# Exploring a nanobody's interface with glycine cleavage system H protein

The target is glycine cleavage system H protein from Gammaproteobacteria.

Target sequence: MSNLPPQLRYTESHSWVIFEDDVLLVGITDYAQNALGDIVFVESPEDGMHYQQGQQIGMIESVKTGSDIYAPVTGKVVDVNEALINSPELINEDPYSAWIYKILPASKVEIEQLLTAKDYLNLINKN

Starting nanobody, numbered sequentially along the chain: EVQLVESGGGVVQPGGSLRLSCVASRITSSLTIMAWYRQTPGNQRDWLATILLDDFTTYADSVKGRFTVSRDNAKNTVYLQMNSLRPEDTALYYCRDGVRDYWGQGTLVTVSS

Computed backbone of the complex, before any changes:
């Protein structure tokens, strides 16, 4: 069973989301980092740029493969996690502390539509 | 700017216990992601445990079952309860705010007979 914090929201593209101080912290789930294997590079979104919900916002590359990451909500990126430039393996160690970027959401409606931990667990269990 | 101060380190015999504290001050926002790390000389800091929001915890395999992270929000304090300590747990222990990447100065734990 993948480790899933119950208070977070999730996307079908395997992002987790925490709402803090009017912005969303966004990373990838334990399920996703396990499927990728050892992560060697994170292409973060561009700080200050706007993205639409579901738009490709970056990419994660592992020793096995690459995987695109997608914006969980429409909004503006307001910060990127500089630690992942030199230490992308932090995502493997503790994916739920290794946020990739912060996004200022355009509306609360899109946040409310994100998957709960229970819904995300059902998604990943159906393979 | 958050300021983090660790305490509770000391010398303990193998099999013993210690509780570390990390007191946060100058708080202007939530302490959403709080973590403990440790470091031996010449090595990178090793992640040990995270407490997410109020009560969701994760642990490195090396400490799972022996260490427990917890928090007291009224005191703005995060704890690391360390049980069944071993000589290889000897290290400088750090508290980290994972959202803002602030670190404390560390507290030394020495496990020796």
């Amino acid at each position: 069973m993948s480790n899933l914090p119950p208070q977070l929201r999730y996307t079908e593209s395997h992002s987790w989301v925490i709402f803090e101080d009017d912005v969303l912290l966004v990373g990838i789930t334990d399920y996703a980092q396990n499927a990728l294997g050892d992560i060697v590079f994170v292409e973060s979104p561009e700080d200050g740029m706007h993205y639409q919900q579901g738009q490709q916002i970056g990419m994660i590359e592992s020793v096995k493969t690459g995987s695109d990451i997608y914006a969980p909500v429409t909004g503006k990126v307001v910060d990127v996690n500089e630690a992942l430039i030199n230490s992308p393996e932090l995502i493997n160690e503790d994916p739920y502390s290794a946020w990739i970027y912060k996004i200022l959401p355009a509306s609360k409606v899109e946040i409310e539509q994100l998957l709960t931990a229970k819904d995300y667990l059902n998604l990943i269990n159906k393979n | 700017e958050v300021q983090l101060v660790e305490s509770g380190g000391g010398v303990v015999q193998p099999g013993g216990s210690l509780r570390l504290s990390c007191v946060a001050s100058r708080i202007t926002s939530s302490l959403t992601i709080m973590a403990w790390y440790r470091q031996t000389p010449g090595n990178q800091r090793d992640w040990l445990a995270t407490i997410l929001l109020d009560d969701f915890t994760t642990y490195a395999d090396s400490v799972k079952g022996r260490f427990t992270v917890s928090r007291d929000n009224a005191k703005n304090t995060v704890y690391l309860q360390m049980n069944s300590l071993r000589p290889e747990d000897t290290a400088l222990y750090y508290c980290r705010d994972g959202v803002r990447d602030y670190w404390g100065q560390g507290t030394l734990v020495t496990v020796s007979s």

All structures and binding effects described here are computed rather than measured.

## Trial 1: S29D and I33P

Do S29D and I33P improve on the starting design?

Prediction: No, they are a large step backward. In the binder's CDR1, Ser29 hydrogen-bonds to target Asp21 and Ile33 rests against target Ser97. The variant has no reliable pose. Aspartate may repel Asp21, or proline may distort the loop. The starting design remains the parent sequence.

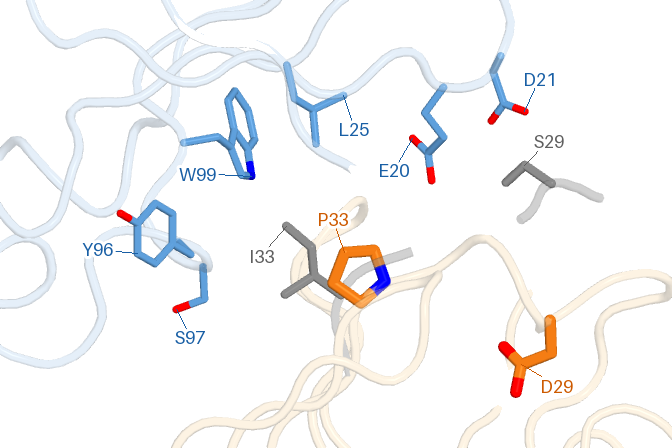
S29D and I33P overlaid on the parent pose near target Asp21 and Ser97, with old side chains gray, new ones orange and target residues blue. Each close-up shows one of several predicted models, with close polar atoms joined by dashes; the discussion ignores those that don't recur across predictions.

## Trial 2: S29Y and G98F

Is the S29Y, G98F variant expected to retain less affinity than the parent sequence?

Prediction: Yes, far less. In CDR3, Gly98 makes a backbone hydrogen bond to target Trp99. Aromatic rings may crowd this bond or the one from binder Ser29, though the variant cannot be placed with confidence.

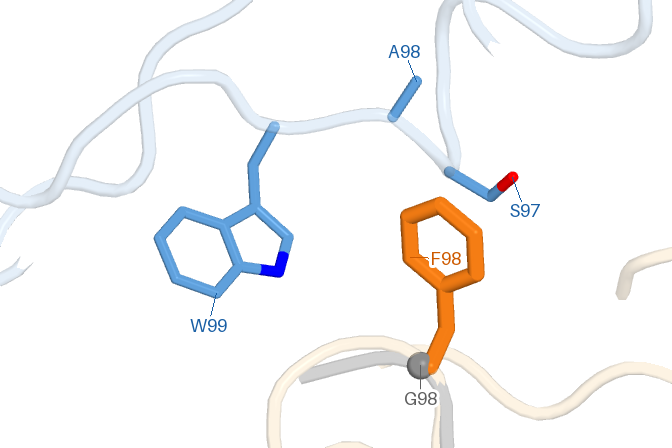
G98F overlaid on the parent pose beside target Ser97, Ala98 and Trp99.

## Trial 3: L52Q

Does L52Q strengthen or weaken the modelled complex?

Prediction: It weakens it greatly. Leu52 in CDR2 sits against target Pro5, Leu8 and Ile18. No dependable pose emerges with glutamine, whose polar amide probably suits this hydrophobic patch poorly.

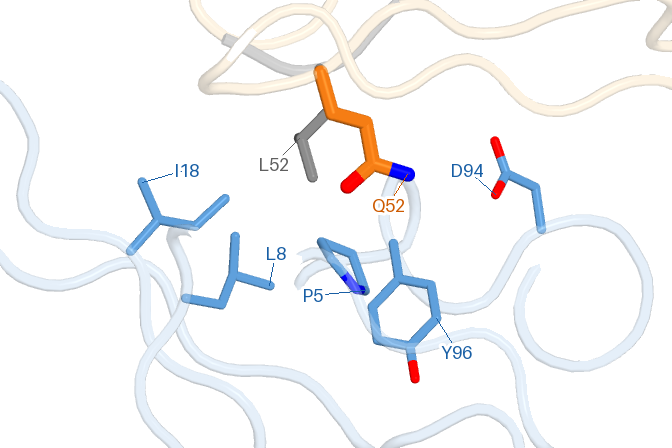
L52Q overlaid on the parent pose among target Pro5, Leu8 and Ile18.

## Trial 4: G98H and V99M

How does the G98H, V99M variant compare with the parent sequence?

Prediction: It probably underperforms by a wide margin. Binder Val99 leans on target Glu20 and Leu25, next to Gly98's backbone bond. The new contacts are uncertain, but two larger side chains may overfill this stretch of CDR3.

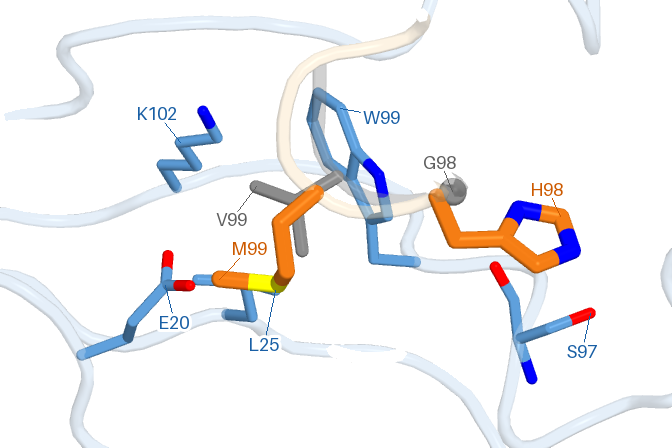
G98H and V99M overlaid on the parent pose near target Glu20, Leu25 and Trp99.

## Trial 5: V99R

Is V99R an improvement over the parent sequence?

Prediction: No, it is a major setback. Arginine could in principle pair with target Glu20, but no convincing pose results. Its long, charged side chain may fit badly where valine meets target Leu25, with target Lys102 nearby.

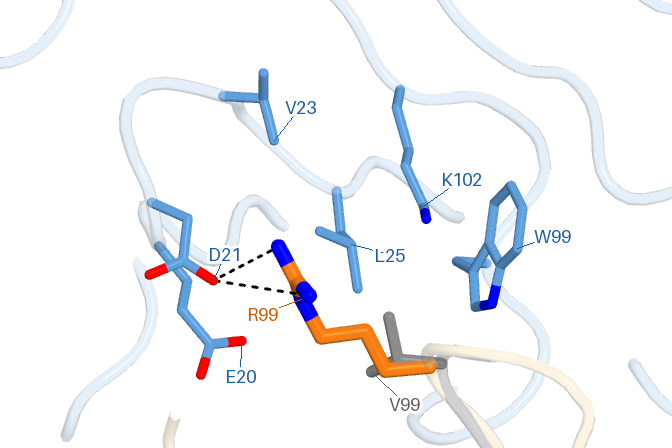
V99R with target Glu20, Leu25 and Lys102.

## Trial 6: S29R and F56T

Do S29R and F56T leave less predicted affinity?

Prediction: Yes, much less. Phe56 in CDR2 lies along target Asn3, Leu4 and Pro5, a surface threonine probably cannot cover. Arginine also replaces the serine that bonds to target Asp21. With the pose unresolved, either substitution could be responsible.

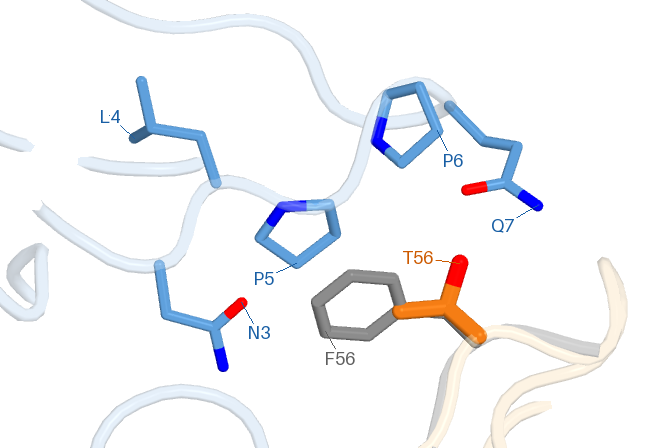
F56T overlaid on the parent pose beside target Asn3, Leu4 and Pro5.

## Trial 7: F56N and V99I

Do F56N and V99I strengthen or weaken the computed complex?

Prediction: They weaken it sharply. Asparagine removes the ring lying against target Pro5, while isoleucine adds bulk where valine meets target Leu25. Either might disrupt packing, but there is no trustworthy pose to check.

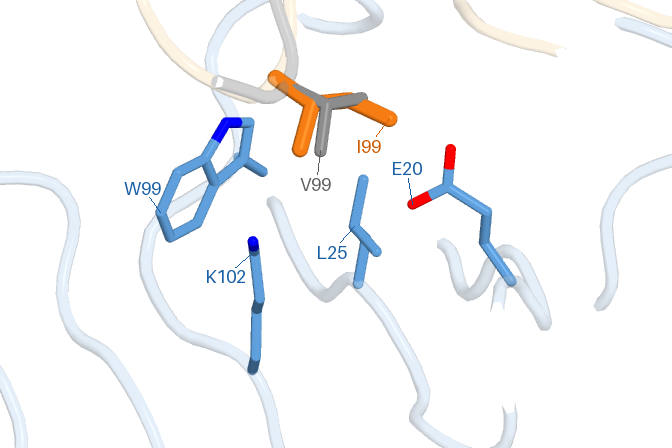
V99I overlaid on the parent pose near target Glu20 and Leu25.

## Trial 8: S30Q and F56V

How do S30Q and F56V affect the binder?

Prediction: It probably falls far below the parent sequence. Ser30 in CDR1 only grazes target Glu20, and the variant's placement is uncertain. Valine keeps binder position 56 hydrophobic, hinting that size or ring shape matters there, although glutamine may contribute to the loss.

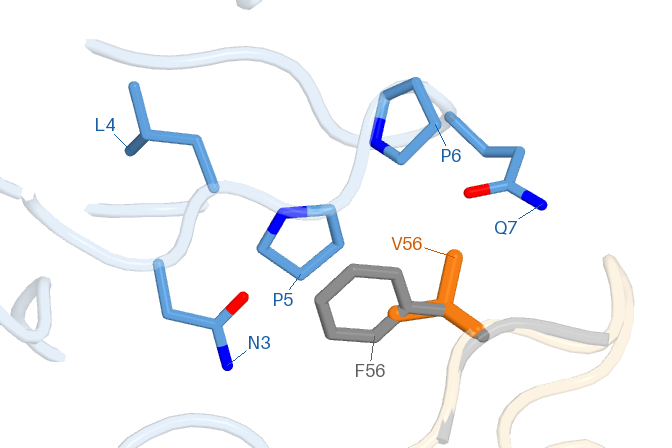
F56V overlaid on the parent pose along target Asn3, Leu4 and Pro5.

## Trial 9: S30Y and R100K

Do S30Y and R100K improve on the parent sequence?

Prediction: No, they fare far worse. Arg100 in CDR3 forms salt bridges with target Glu20 and Asp21. Lysine keeps the charge, while tyrosine adds bulk near Glu20. No reliable pose shows which change matters.

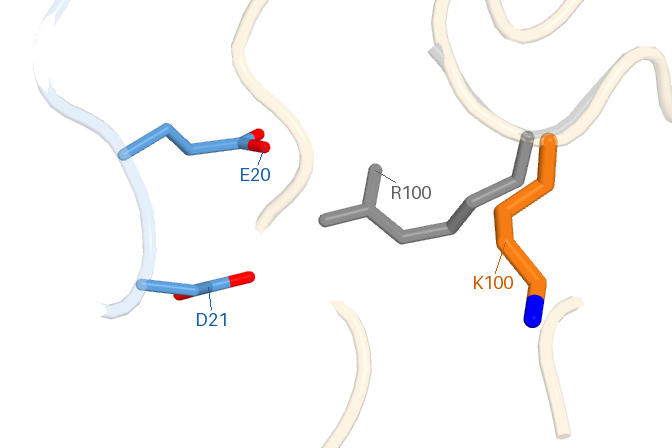
R100K overlaid on the parent pose beside target Glu20 and Asp21.

## Trial 10: S29R and T32R

Is the S29R, T32R variant expected to retain less affinity?

Prediction: Yes, far less. Thr32 in CDR1 touches target Ile18 and hydrogen-bonds to Glu20, while binder Ser29 bonds to the neighboring Asp21. Arginines complement these acids in charge, yet the variant finds no clear pose. One or both may be too long.

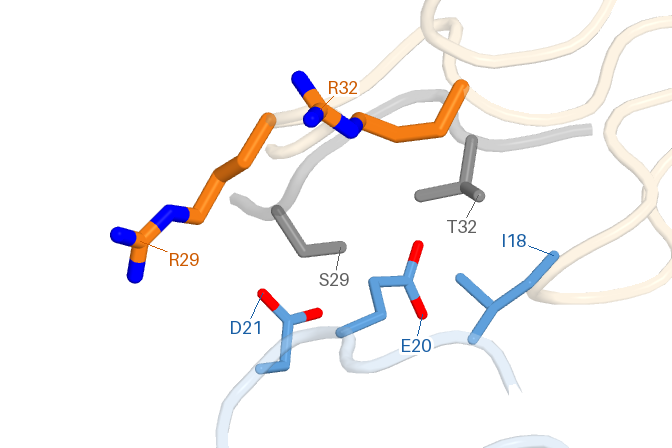
S29R and T32R overlaid on the parent pose near target Ile18, Glu20 and Asp21.

## Trial 11: V99A and D101N

Do V99A and D101N strengthen or weaken the modelled complex?

Prediction: They strengthen it, and both join the parent sequence. Ala99 trades valine's packing for a backbone hydrogen bond to target Lys102. Asn101 hydrogen-bonds to target Asn81, whereas aspartate had no lasting contact. Elsewhere, binder Ile33 gains contact with target Ile18, and binder Leu52 loses target Leu8.

A smaller side chain and the removal of a negative charge may let CDR3 settle against this acidic target, but neither substitution can be credited alone.

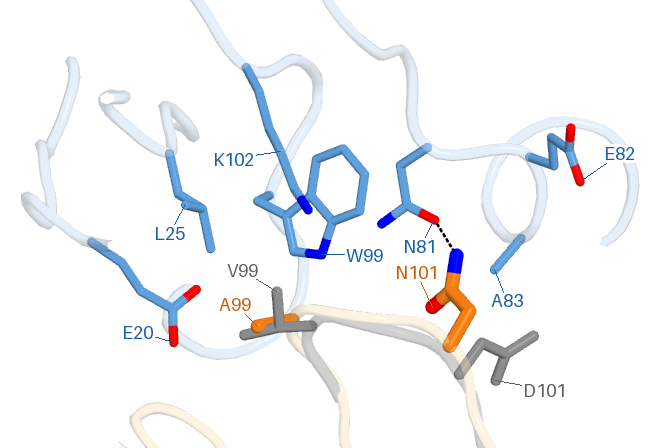
V99A and D101N with target Leu25, Asn81 and Lys102.

## Trial 12: R100K

How does R100K alone compare with the new parent sequence?

Prediction: It probably matches it, and is not kept. Lysine retains the salt bridge to target Asp21 but not Glu20, and binder Ser29 loses its bond to Asp21. Those lost contacts seem dispensable here. This also points toward S30Y as the problem in trial 9, although the parent sequence differs.

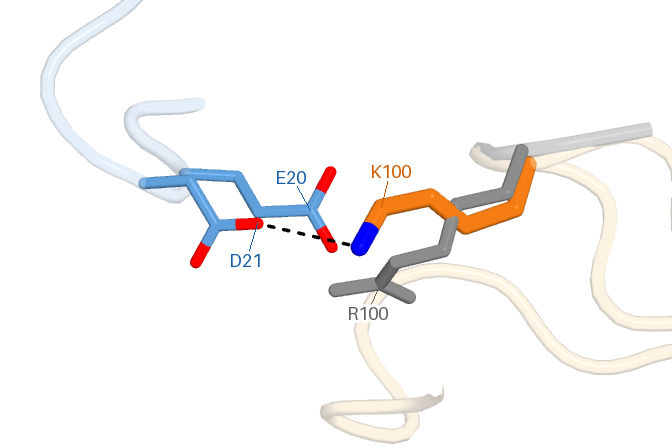
R100K with target Glu20 and Asp21.

## Trial 13: T32D and T58V

Are T32D and T58V an improvement?

Prediction: No, they are a large step backward. Aspartate puts a negative charge where threonine bonds to target Glu20. In CDR2, valine removes the hydroxyl of Thr58, which in the parent sequence hydrogen-bonds to target Asp94. Repulsion and a lost bond are both plausible, though the pose is unresolved.

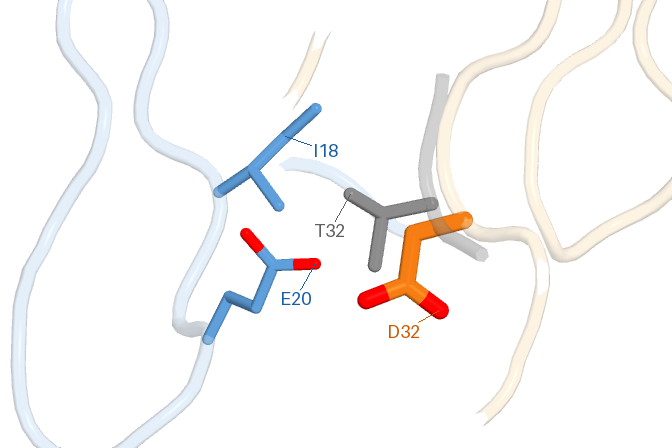
T32D overlaid on the parent pose beside target Ile18 and Glu20.

## Trial 14: F56M and R100H

Does the F56M, R100H variant retain less predicted affinity?

Prediction: Yes, it retains less. Methionine contacts target Pro5, Pro6 and Gln7, giving up Asn3 and Leu4. Histidine, usually neutral, loses arginine's salt bridges and merely brushes target Glu20 and Lys102. Binder Ser29 also loses its bond to target Asp21. The missing ring, the missing charge or both could explain the decline.

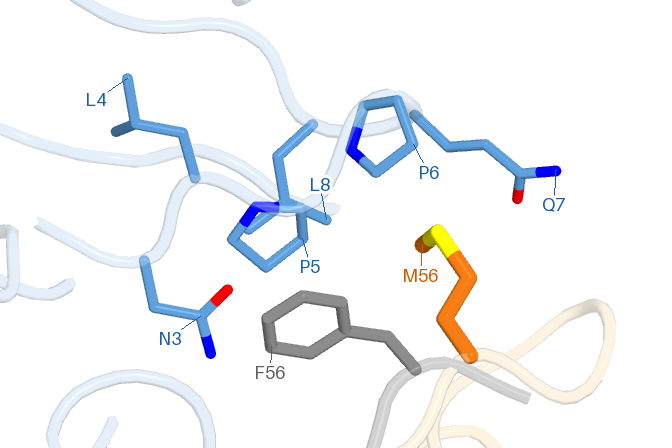
F56M beside the target segment from Asn3 to Leu8.

## Trial 15: D54G

Does D54G strengthen or weaken the computed complex?

Prediction: It strengthens it and is carried forward. Asp54 in CDR2 rests on target Gln7, which glycine hardly reaches, while binder Leu52 gains contact with target Tyr96. These contacts do not fully explain the gain. Glycine may relax the loop, or shedding a negative charge may ease the approach to an acidic target.

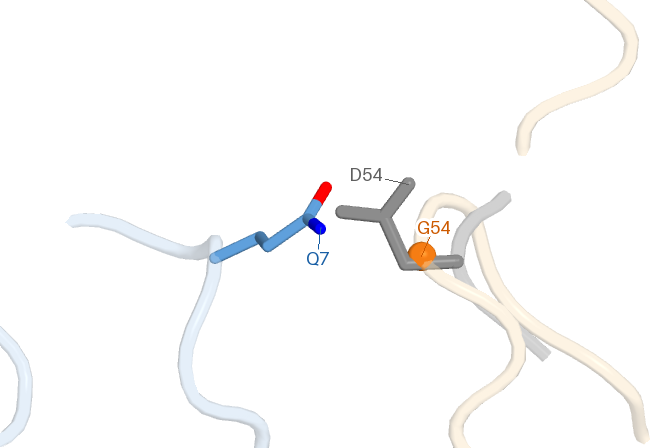
D54G beside target Gln7.

## Trial 16: F56W and G98A

How does the F56W, G98A variant compare with the parent sequence?

Prediction: It probably outperforms it, and both substitutions are kept. Trp56 holds on to target Asn3 and Pro5, leaves Leu4, and reaches Pro6 and Tyr96. Binder Ala98 preserves the backbone bond to target Trp99.

Other binder residues adjust: Leu53 gains a backbone hydrogen bond to target Gln7, Leu52 shifts from target Tyr96 to Gln7, Ile33 shifts from target Ile18 to Leu25, and Thr58 loses its bond to target Asp94. The broader ring plausibly suits the prolines, though alanine may also contribute.

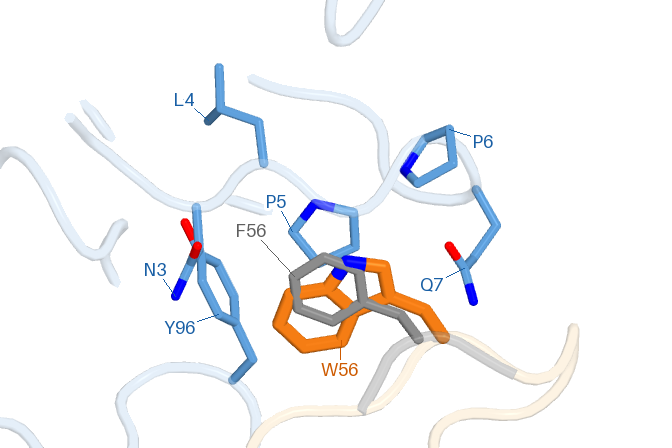
F56W with target Asn3, Pro5, Pro6 and Tyr96.

## Trial 17: T32I and A99V

Do T32I and A99V improve on the parent sequence?

Prediction: No, they are on par, and neither is kept. Ile32 still touches target Ile18 and Glu20 and adds Leu25, but loses threonine's hydrogen bond. Val99 exchanges the backbone bond to target Lys102 for contact with Leu25. Among other shifts, binder Ser30 now hydrogen-bonds to target Glu20. The new contacts seem to offset the lost ones.

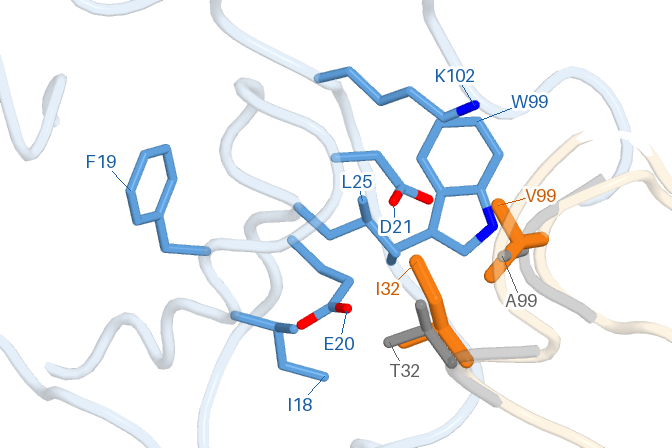
T32I and A99V with target Ile18, Glu20, Leu25 and Lys102.

## What this target wants from a binder

The best design comes from trial 16 and carries D54G, F56W, G98A, V99A and D101N. It is predicted to be far better than the start, with a confidently modelled interface.

Final sequence: EVQLVESGGGVVQPGGSLRLSCVASRITSSLTIMAWYRQTPGNQRDWLATILLGDWTTYADSVKGRFTVSRDNAKNTVYLQMNSLRPEDTALYYCRDAARNYWGQGTLVTVSS

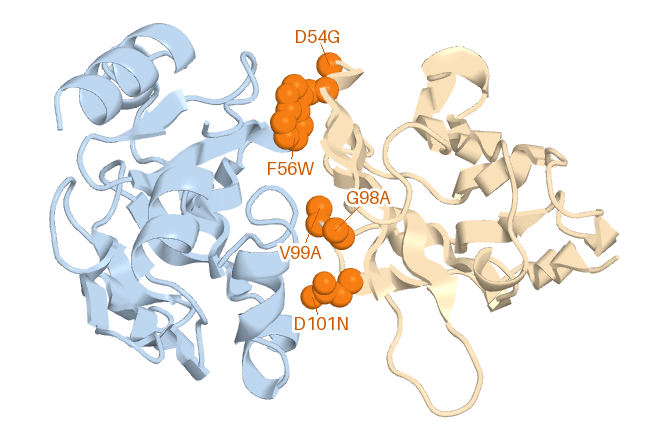
The final complex, with the target pale blue, the binder pale orange and side chains that differ from the start as orange spheres.

In CDR2, the predictions favor hydrophobic leucine at 52 and a large aromatic ring at 56, both against target Pro5, plus glycine at 54. Binder Trp47 and Thr50, never varied, contact the target around Glu93 and Asp94.

In CDR3, they favor small residues at 98 and 99, whose backbones bond to target Trp99 and Lys102, a positive charge at 100 facing target Glu20 and Asp21, and neutral asparagine at 101 beside target Asn81. In CDR1, threonine or isoleucine at 32 fits against target Ile18, while Ile33 meets target Leu25 and Ser97.

The clearest predicted liabilities are glutamine at binder position 52 and arginine at 99. Charged residues at 32, bulky ones at 98, nonaromatic ones at 56 and replacements for Ser29 or Ser30 also look best avoided, though that evidence comes only from paired substitutions.